# Editing a nanobody against a bacterial carbonic anhydrase

The surface that this nanobody covered on its target, a bacterial carbonic anhydrase, was a patch of strands and loops mixing polar and nonpolar side chains. Nothing here rests on binding experiments: every structure and outcome was computed.

Target sequence: MMLSCTNSVRALRGALLSSLLLAANAYAADDAHWGYDQTVSPEHWGELPGDAICAQGVAQSPIALVTAGAAHPQLEVPRFHYATSRVRMLNTGHTVQFTYDNGSTVRVGGNEYKLAQFHFHTPSEHTKDGVEYPLELHLVHTDANGTPALVVGVLIEEGAVNAALFTAFRHLPRHMGEESSPAGALINASALLPHDKAFFQYAGSLTTPPCTQGLQWYVLKQPIQMSDAQIAAFERLPHLNPNNRPLQPLNGRTVSVHSGR

Starting nanobody: QVQLQESGGGLVQAGGSLRLSCAASGIISSSNVTAWYRQTPGKQRERIAIIYIDGGTEYVDSVKGRFTISRDDAKNTMYLQMNSLIPEDTAVYYCNLKQITWLGLEEFWGRGTQVTVSS

Structure prediction before any mutation:
């Protein structure tokens, strides 16, 4: 599996990053072969080598979240243990991603998942009760093997300035592959969670290629706020608006609602 | 594994020109970011020029207008054209390549090539 296959190997195949490939869940780098418009838009993602599940998978994300009719089972409540991290932003060409410093976790029952990164979509990927939000934040967590396993989704509405993102959103990287790490800038992802921890829970996928299934999704019911200016700063980034995948069929999956307590 | 090799360094008189090349080999994403860094003894390595995946370029003020970064994707080679050299440009010059992963950038460095500008 290749990130971009325009070049042949000229040296020793370099044991070829074999350990990194295993750790990186088969597909390491994103590139310009998929996107959100024209010939690379989401309906074409399943045409890429190794990405057939984007078209063929029956447990895909995002979905329309509907409060009425959701199940109300007993669920293990996510317990967040996020430490402060440096602000380290990357424009991936598909979003702005914040790589998170090691040591932050979410625990669900007897299982611990490590916060690896968070990133944004505009407009939101999930809808809630028919509403599409200006942005959606994804906190991506890995299992013990470093494989993405659990995503916490946070919906974002227009409102007050988001203090936690103030410095970061004034320094958003504009070029694909551009990094931004403003000197002294810190963030704690706990400040990106709403006070009310009620959530929707369902089994889903990555919302970008390779669209891997088997992810636990926790989408918090209460949105957080960003100011008009903060939302606009993201919306004006070249080629990143829109960057939301269309809603996927539920295909009989259970969506559960829980108070978070 | 990506490997980078610089060439074209050497001794040049002030006011002269030099062209550095960086050949990349191994499995290289077509979506990569390449840059030139330089380092003088006792100082931190400084990024002086970058070319982004979209083709946008940036330069530090001390080299702007004198240095030009470019690349030839068909040859997997990056270049730094260095004009109007001054003794302060004396440094080891490093080629840098980054590739996007789902967790961030994977970074590769060349071994460096010495540029010495005599007064």
């Amino acid at each position: 599996m290749m990130l971009s296959c325009t070049n042949s190997v000229r040296a020793l195949r370099g044991a070829l990053l074999s350990s990194l490939l295993l750790a990186a869940n088969a597909y390491a780098a994103d590139d310009a072969h998929w996107g959100y418009d024209q010939t690379v838009s989401p309906e074409h993602w399943g045409e890429l080598p190794g990405d057939a599940i984007c078209a063929q998978g029956v447990a895909q994300s995002p979905i329309a979240l509907v409060t009425a009719g959701a199940a109300h089972p007993q669920l293990e409540v996510p317990r967040f243990h996020y430490a402060t991290s440096r602000v380290r932003m990357l424009n991936t060409g598909h979003t702005v991603q914040f790589t998170y410093d090691n040591g932050s976790t979410v625990r669900v029952g007897g299982n611990e998942y490590k916060l690896a990164q968070f990133h944004f979509h505009t407009p939101s990927e999930h809808t809630k009760d028919g509403v599409e939000y200006p942005l959606e934040l994804h906190l991506v967590h890995t299992d013990a093997n470093g494989t993405p396993a659990l995503v916490v989704g946070v919906l974002i509405e227009e409102g007050a300035v988001n203090a936690a993102l103030f410095t970061a959103f004034r320094h958003l990287p504009r070029h694909m592959g551009e990094e931004s790490s403003p000197a002294g800038a810190l963030i704690n992802a706990s400040a990106l969670l709403p006070h009310d921890k009620a959530f929707f829970q369902y089994a889903g996928s990555l919302t970008t290629p390779p669209c891997t299934q088997g992810l636990q999704w926790y989408v918090l019911k209460q949105p957080i706020q960003m100011s008009d200016a903060q939302i606009a700063a993201f919306e004006r980034l070249p080629h990143l608006n829109p960057n939301n995948r269309p809603l996927q069929p539920l295909n009989g999956r259970t969506v559960s609602v829980h108070s978070g307590r | 594994q990506v490997q980078l090799q610089e060439s074209g360094g050497g001794l040049v008189q002030a006011g002269g020109s030099l062209r550095l090349s960086c050949a990349a080999s191994g499995i290289i994403s077509s979506s990569n970011v390449t840059a030139w860094y330089r380092q003088t003894p006792g100082k931190q390595r400084e990024r002086i020029a970058i070319i982004y995946i979209d083709g946008g370029t940036e330069y530090v003020d001390s080299v702007k207008g004198r240095f030009t970064i470019s690349r030839d994707d068909a040859k997997n080679t990056m270049y730094l054209q260095m004009n109007s050299l001054i003794p302060e440009d004396t440094a080891v010059y490093y080629c840098n390549l980054k590739q996007i992963t789902w967790l961030g950038l994977e970074e590769f460095w060349g071994r460096g090539t010495q540029v010495t500008v005599s007064s």

Numbering runs sequentially along each chain and follows no antibody scheme. Initially, the binder's CDR1 and CDR2 met the target's H175–E178 stretch. In CDR3, binder K98 formed a salt bridge with target E179, while I100, W102, L103 and L105 lay across the neighbouring strands and loops. Each mutant was made from and compared with the incumbent, the best design so far.

## Y52R

Y52R came out far behind in the prediction and was dropped. This CDR2 tyrosine had rested against target H175 and E178, whereas the arginine mutant could not be placed reliably. Arginine might seem a natural partner for E178, but a flexible charged chain probably could not replace the flat ring.

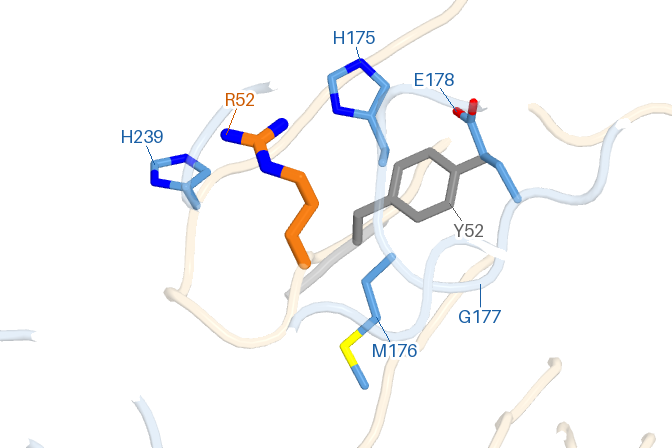
Y52R near target H175 and E178, with the old side chain gray, the new one orange and target residues blue. Only one of the repeated predictions is pictured each time, with dashes for its possible hydrogen bonds; a bond that most other predictions lack is treated as absent in the text.

## S30G/S31A

The CDR1 pair S30G/S31A finished behind in the prediction and was set aside. Binder S30 had lacked steady contact, and S31 had only grazed target M176. In a shifted pose, the new residues brushed target A32, with the alanine also skimming A28, D31 and M176, and binder Y52 gained target G177. Such light contacts may not have repaid the extra flexibility of glycine.

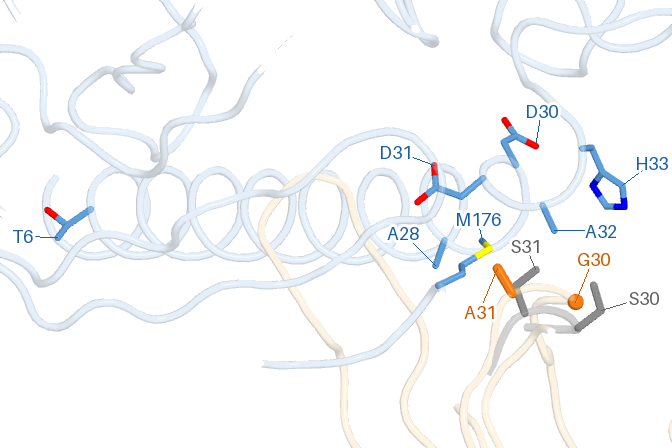
S30G/S31A with target A28, D31, A32 and M176.

## S30R/I100T

With S30R/I100T, the prediction put the mutant far behind, and it was discarded. No dependable pose emerged. Binder S30 had held no steady contact, but I100 in CDR3 had leaned on target T92 and M176. Smaller, more polar threonine may have served that spot poorly, although the arginine could also have been responsible.

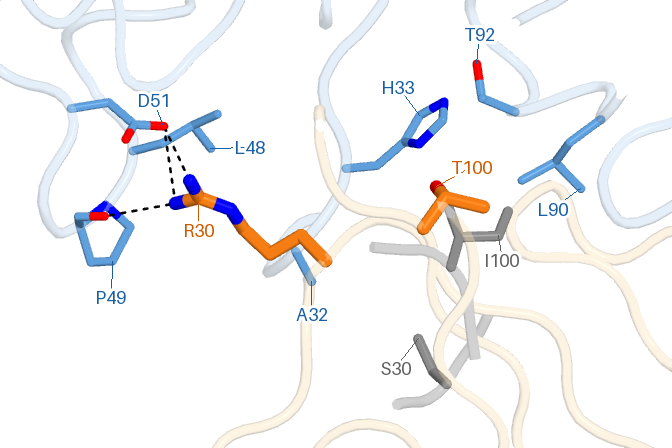
S30R/I100T with target A32, H33, L90 and T92.

## S31G/D54T

S31G/D54T fell far behind in the prediction and was not kept. Binder S31 had scarcely met target M176, while D54 in CDR2 had lain against target H175 and hydrogen-bonded to it. The mutant's placement was uncertain. Losing the carboxylate was a plausible cause, but the paired edits could not be separated.

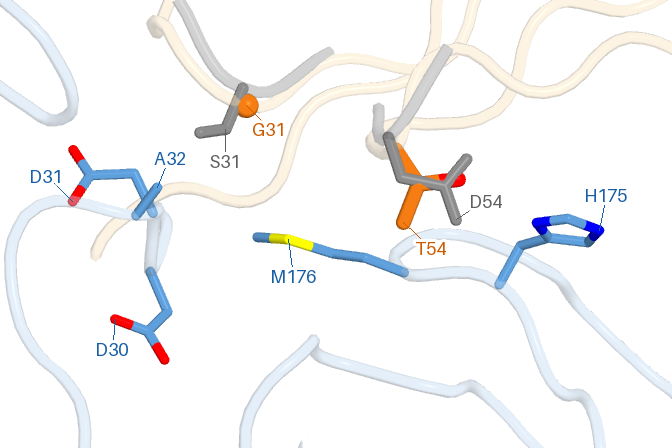
S31G/D54T laid onto the earlier pose, near target H175 and M176.

## D54S

On its own, D54S came out far behind in the prediction, leaving the starting design as incumbent. No reliable pose remained, and here the loss belonged to one edit. Serine can hydrogen-bond, but it is shorter than aspartate and uncharged, so it presumably could not engage target H175 in the same way.

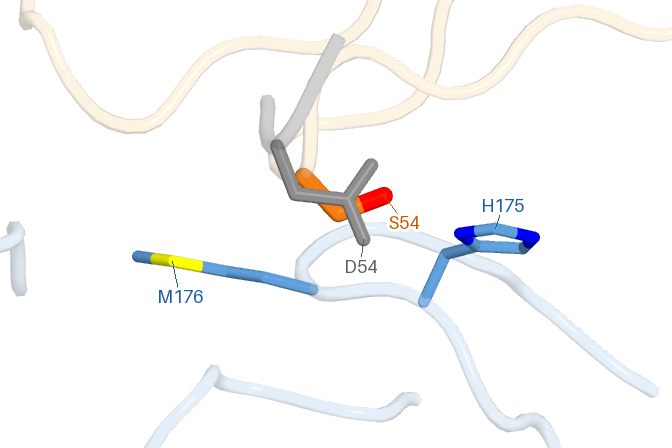
D54S laid onto the earlier pose, beside target H175 and M176.

## G26K/I53E

G26K/I53E came out ahead in the prediction and became the incumbent. Neither residue at CDR1 position 26 touched the target steadily. In CDR2, I53 had rested on target M176. Glutamate kept that contact, lay against target H33 with a backbone hydrogen bond, and also hydrogen-bonded to target H94.

As the pose moved, binder Y52 traded target H175 and E178 for M176, binder V33 moved from G177 to M176, and K98 bonded to the backbone of G177. Glutamate's reach toward the histidines may have helped, though neither edit was tested alone.

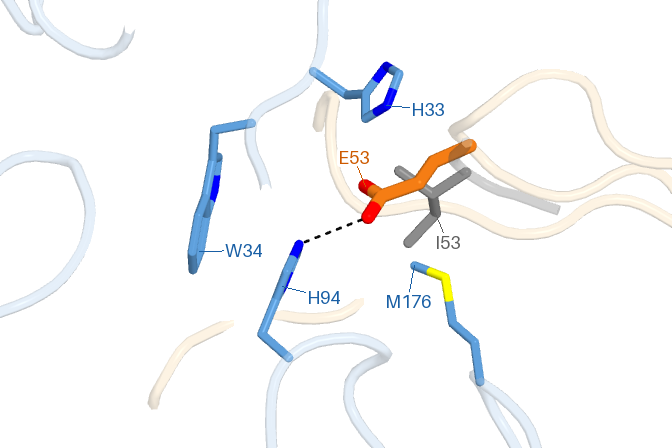
I53E with target H33, H94 and M176, the old binder laid onto the new pose.

## I100Y/L103D

The prediction placed I100Y/L103D far behind, and the incumbent stayed. Binder I100 had sat against target T92 and M176, and L103 had lightly touched target Q97, T99 and A116. The mutant had no trustworthy pose. A bulky ring may have crowded the first site, or a charge may have been costly to bury at the second.

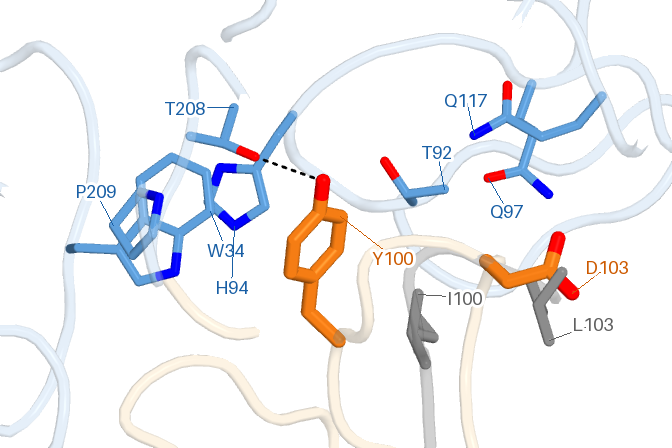
I100Y/L103D with target T92, H94, Q97 and Q117.

## E53D/T101A

E53D/T101A ended far behind in the prediction and was abandoned. Aspartate retained target M176 but lost H33 and H94, probably because it is a carbon shorter than glutamate. In CDR3, A101 gave up threonine's faint contact with target Q97. The pose shifted: binder I100 exchanged target M176 for L90, L103 settled on T99 and A116, and K98 lost its bond to G177.

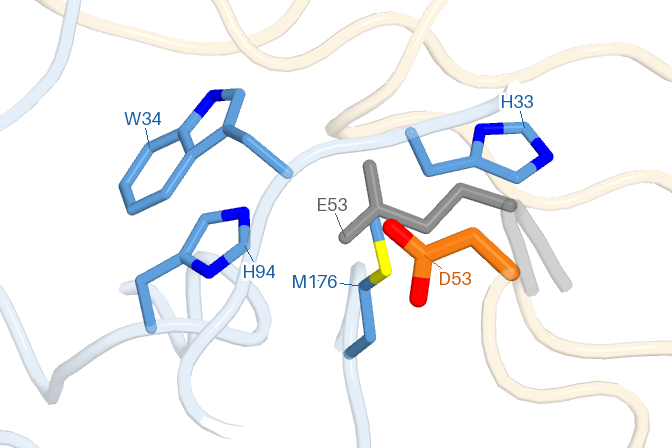
E53D with target H33, H94 and M176.

## T101K

The single edit T101K moved ahead in the prediction and was carried forward. Threonine had grazed target Q97, and lysine made no steady contact at all. In the adjusted pose, binder L103 nestled against target T99, A116 and Q117, while E53 lost its bond to H94 and W102 its backbone bond to Q117. The benefit was presumably indirect, perhaps through the shape of CDR3.

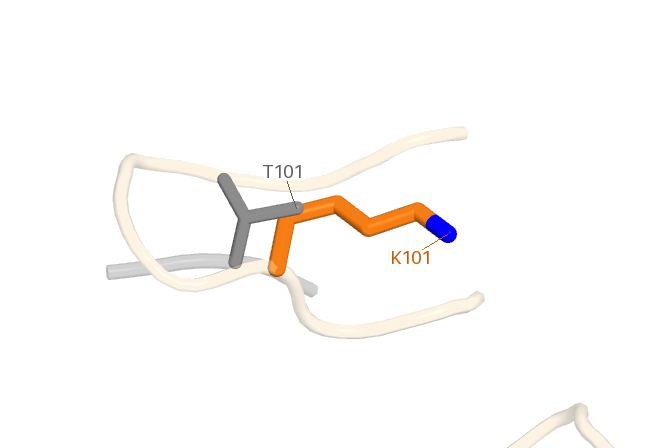
T101K, with no target residue close enough to be drawn.

## I100D/G104N

Carrying I100D/G104N, the mutant trailed far behind in the prediction and went no further. Binder I100 had contacted target T92 and M176, and the backbone of G104 had hydrogen-bonded to target Q97. No convincing pose was found. Aspartate brought charge to a largely nonpolar contact, and asparagine may have strained a turn suited to glycine.

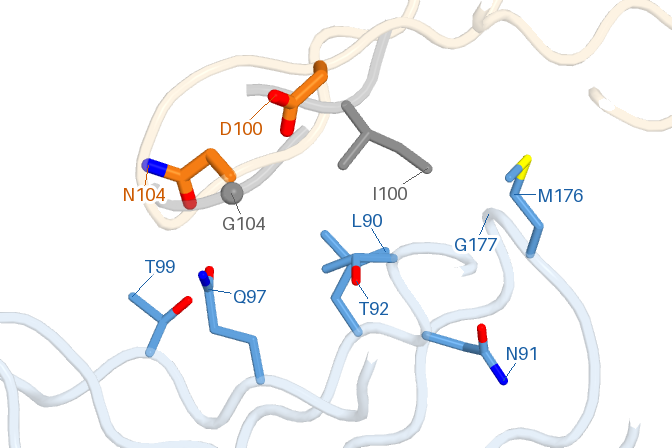
I100D/G104N laid onto the earlier pose, near target T92, Q97 and M176.

## E53I/L105V

E53I/L105V came out ahead in the prediction and took over as incumbent. The restored isoleucine gave up target H33 but lay against M176, and their backbones hydrogen-bonded. In CDR3, the smaller V105 kept leucine's contacts with target L90 and E179.

Binder Y52 returned to target H175 and E178, and V33 to G177, both leaving M176, while K98 lost its bond to G177. The original residue at position 53 thus suited this later background, although credit could not be divided between the edits.

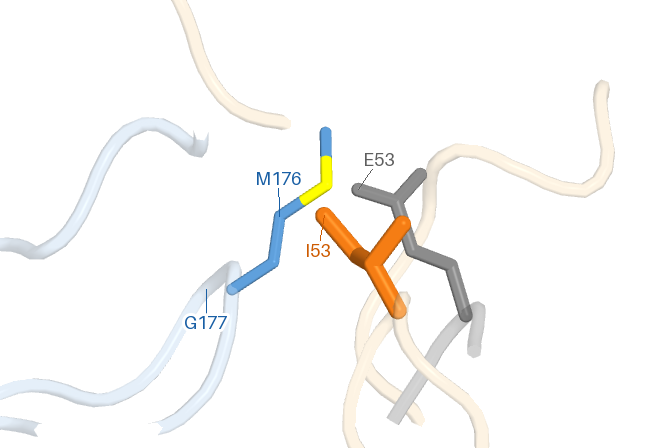
E53I with target M176 and G177, the old binder laid onto the new pose.

## S29T/I53N

For S29T/I53N, the predicted result was far behind, so neither edit was retained. CDR1 position 29 had no steady contact before or after. Asparagine only skimmed target D31 and M176, without isoleucine's backbone bond. In the altered pose, binder V33 and I100 met M176, but Y52 lost target E178 and D54 its bond to H175. Asparagine may have been too polar to replace isoleucine and too short to imitate glutamate.

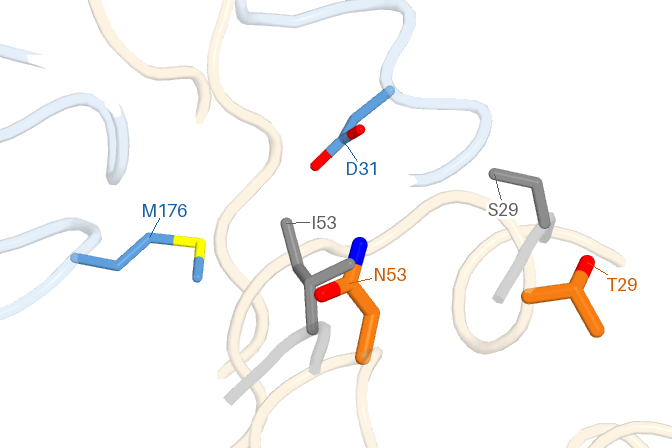
I53N/S29T with target D31 and M176, the old binder laid onto the new pose.

## D54A

D54A landed far behind in the prediction and was rejected. In the incumbent, D54 had lain against target H175 and M176, hydrogen-bonding to the histidine and to the methionine's backbone. The alanine mutant had no reliable placement. A methyl group cannot hydrogen-bond, which supported the view that aspartate anchored CDR2.

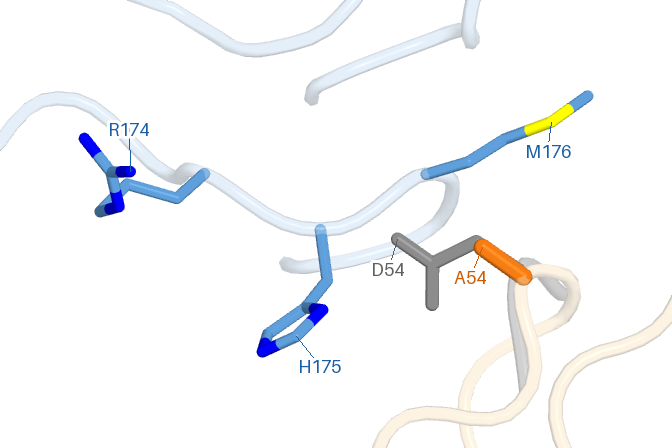
D54A laid onto the earlier pose, beside target R174, H175 and M176.

## S29F/D54S

The prediction left S29F/D54S far behind, and the incumbent stood. Binder F29, like serine before it, found no steady partner, while S54 lost aspartate's hold on target H175 and M176. The pose shifted, breaking the backbone bond of binder I53. Binder I100 gained target M176 and G177, and E58 moved away from the like-charged target E178, but these changes apparently could not compensate.

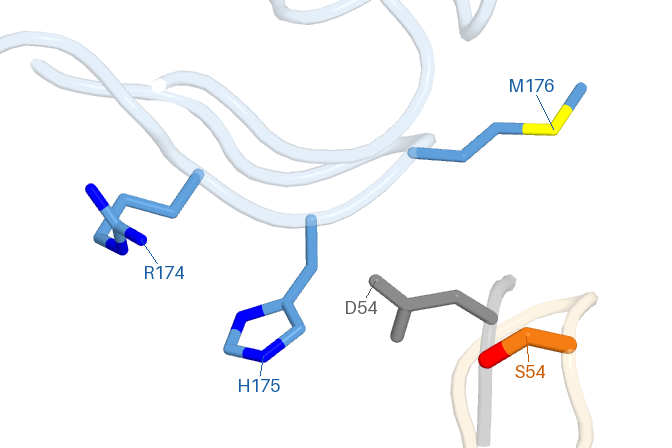
D54S with target R174, H175 and M176.

## D54H/W102T

D54H/W102T came out far behind in the prediction and was not adopted. Binder D54 had bonded to target H175 and M176. W102 had spread across target A116, V140, T142 and P148, with a backbone bond to Q97. The mutant could not be positioned with confidence. Threonine is probably too small to cover that patch, but replacing D54 might alone have explained the result.

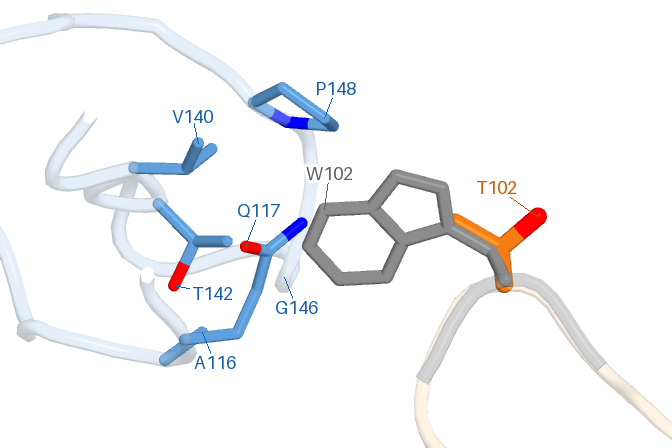
W102T laid onto the earlier pose, with target A116, V140, T142 and P148.

## The final design

The best design was the incumbent left by E53I/L105V, which differed from the start by G26K/T101K/L105V. It came out far ahead of the start in the prediction, with a confidently modelled interface.

Final nanobody: QVQLQESGGGLVQAGGSLRLSCAASKIISSSNVTAWYRQTPGKQRERIAIIYIDGGTEYVDSVKGRFTISRDDAKNTMYLQMNSLIPEDTAVYYCNLKQIKWLGVEEFWGRGTQVTVSS

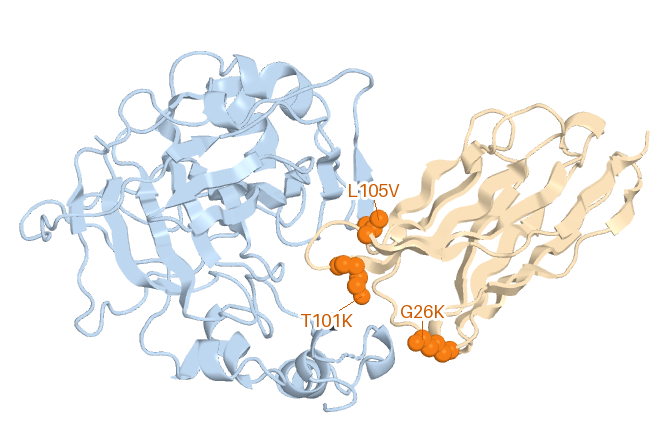
The final complex, with the target pale blue, the binder pale orange and side chains that differ from the start as orange spheres.

## What this target wants from a binder

Along the target's H175–E179 stretch, the predictions favored binder Y52 for its ring, D54 for its hydrogen bonds and a nonpolar I53 against M176. Glutamate also served at 53, in a different pose. Binder K98 paired with target E179, though it was never varied.

In CDR3, the favored design placed I100 on target T92, the large W102 over A116, V140, T142 and P148, L103 on T99, A116 and Q117, and V105 on L90 and E179, with G104 bonding to Q97. These preferences were less certain because they came from paired edits. Lysine at 101 was favored despite lacking steady contact.

The predictions argued most clearly against replacing D54 or putting arginine at 52. More tentatively, they disfavored short polar residues at 53, polar or bulky ones at 100, shrinking W102, and adding charge at 103.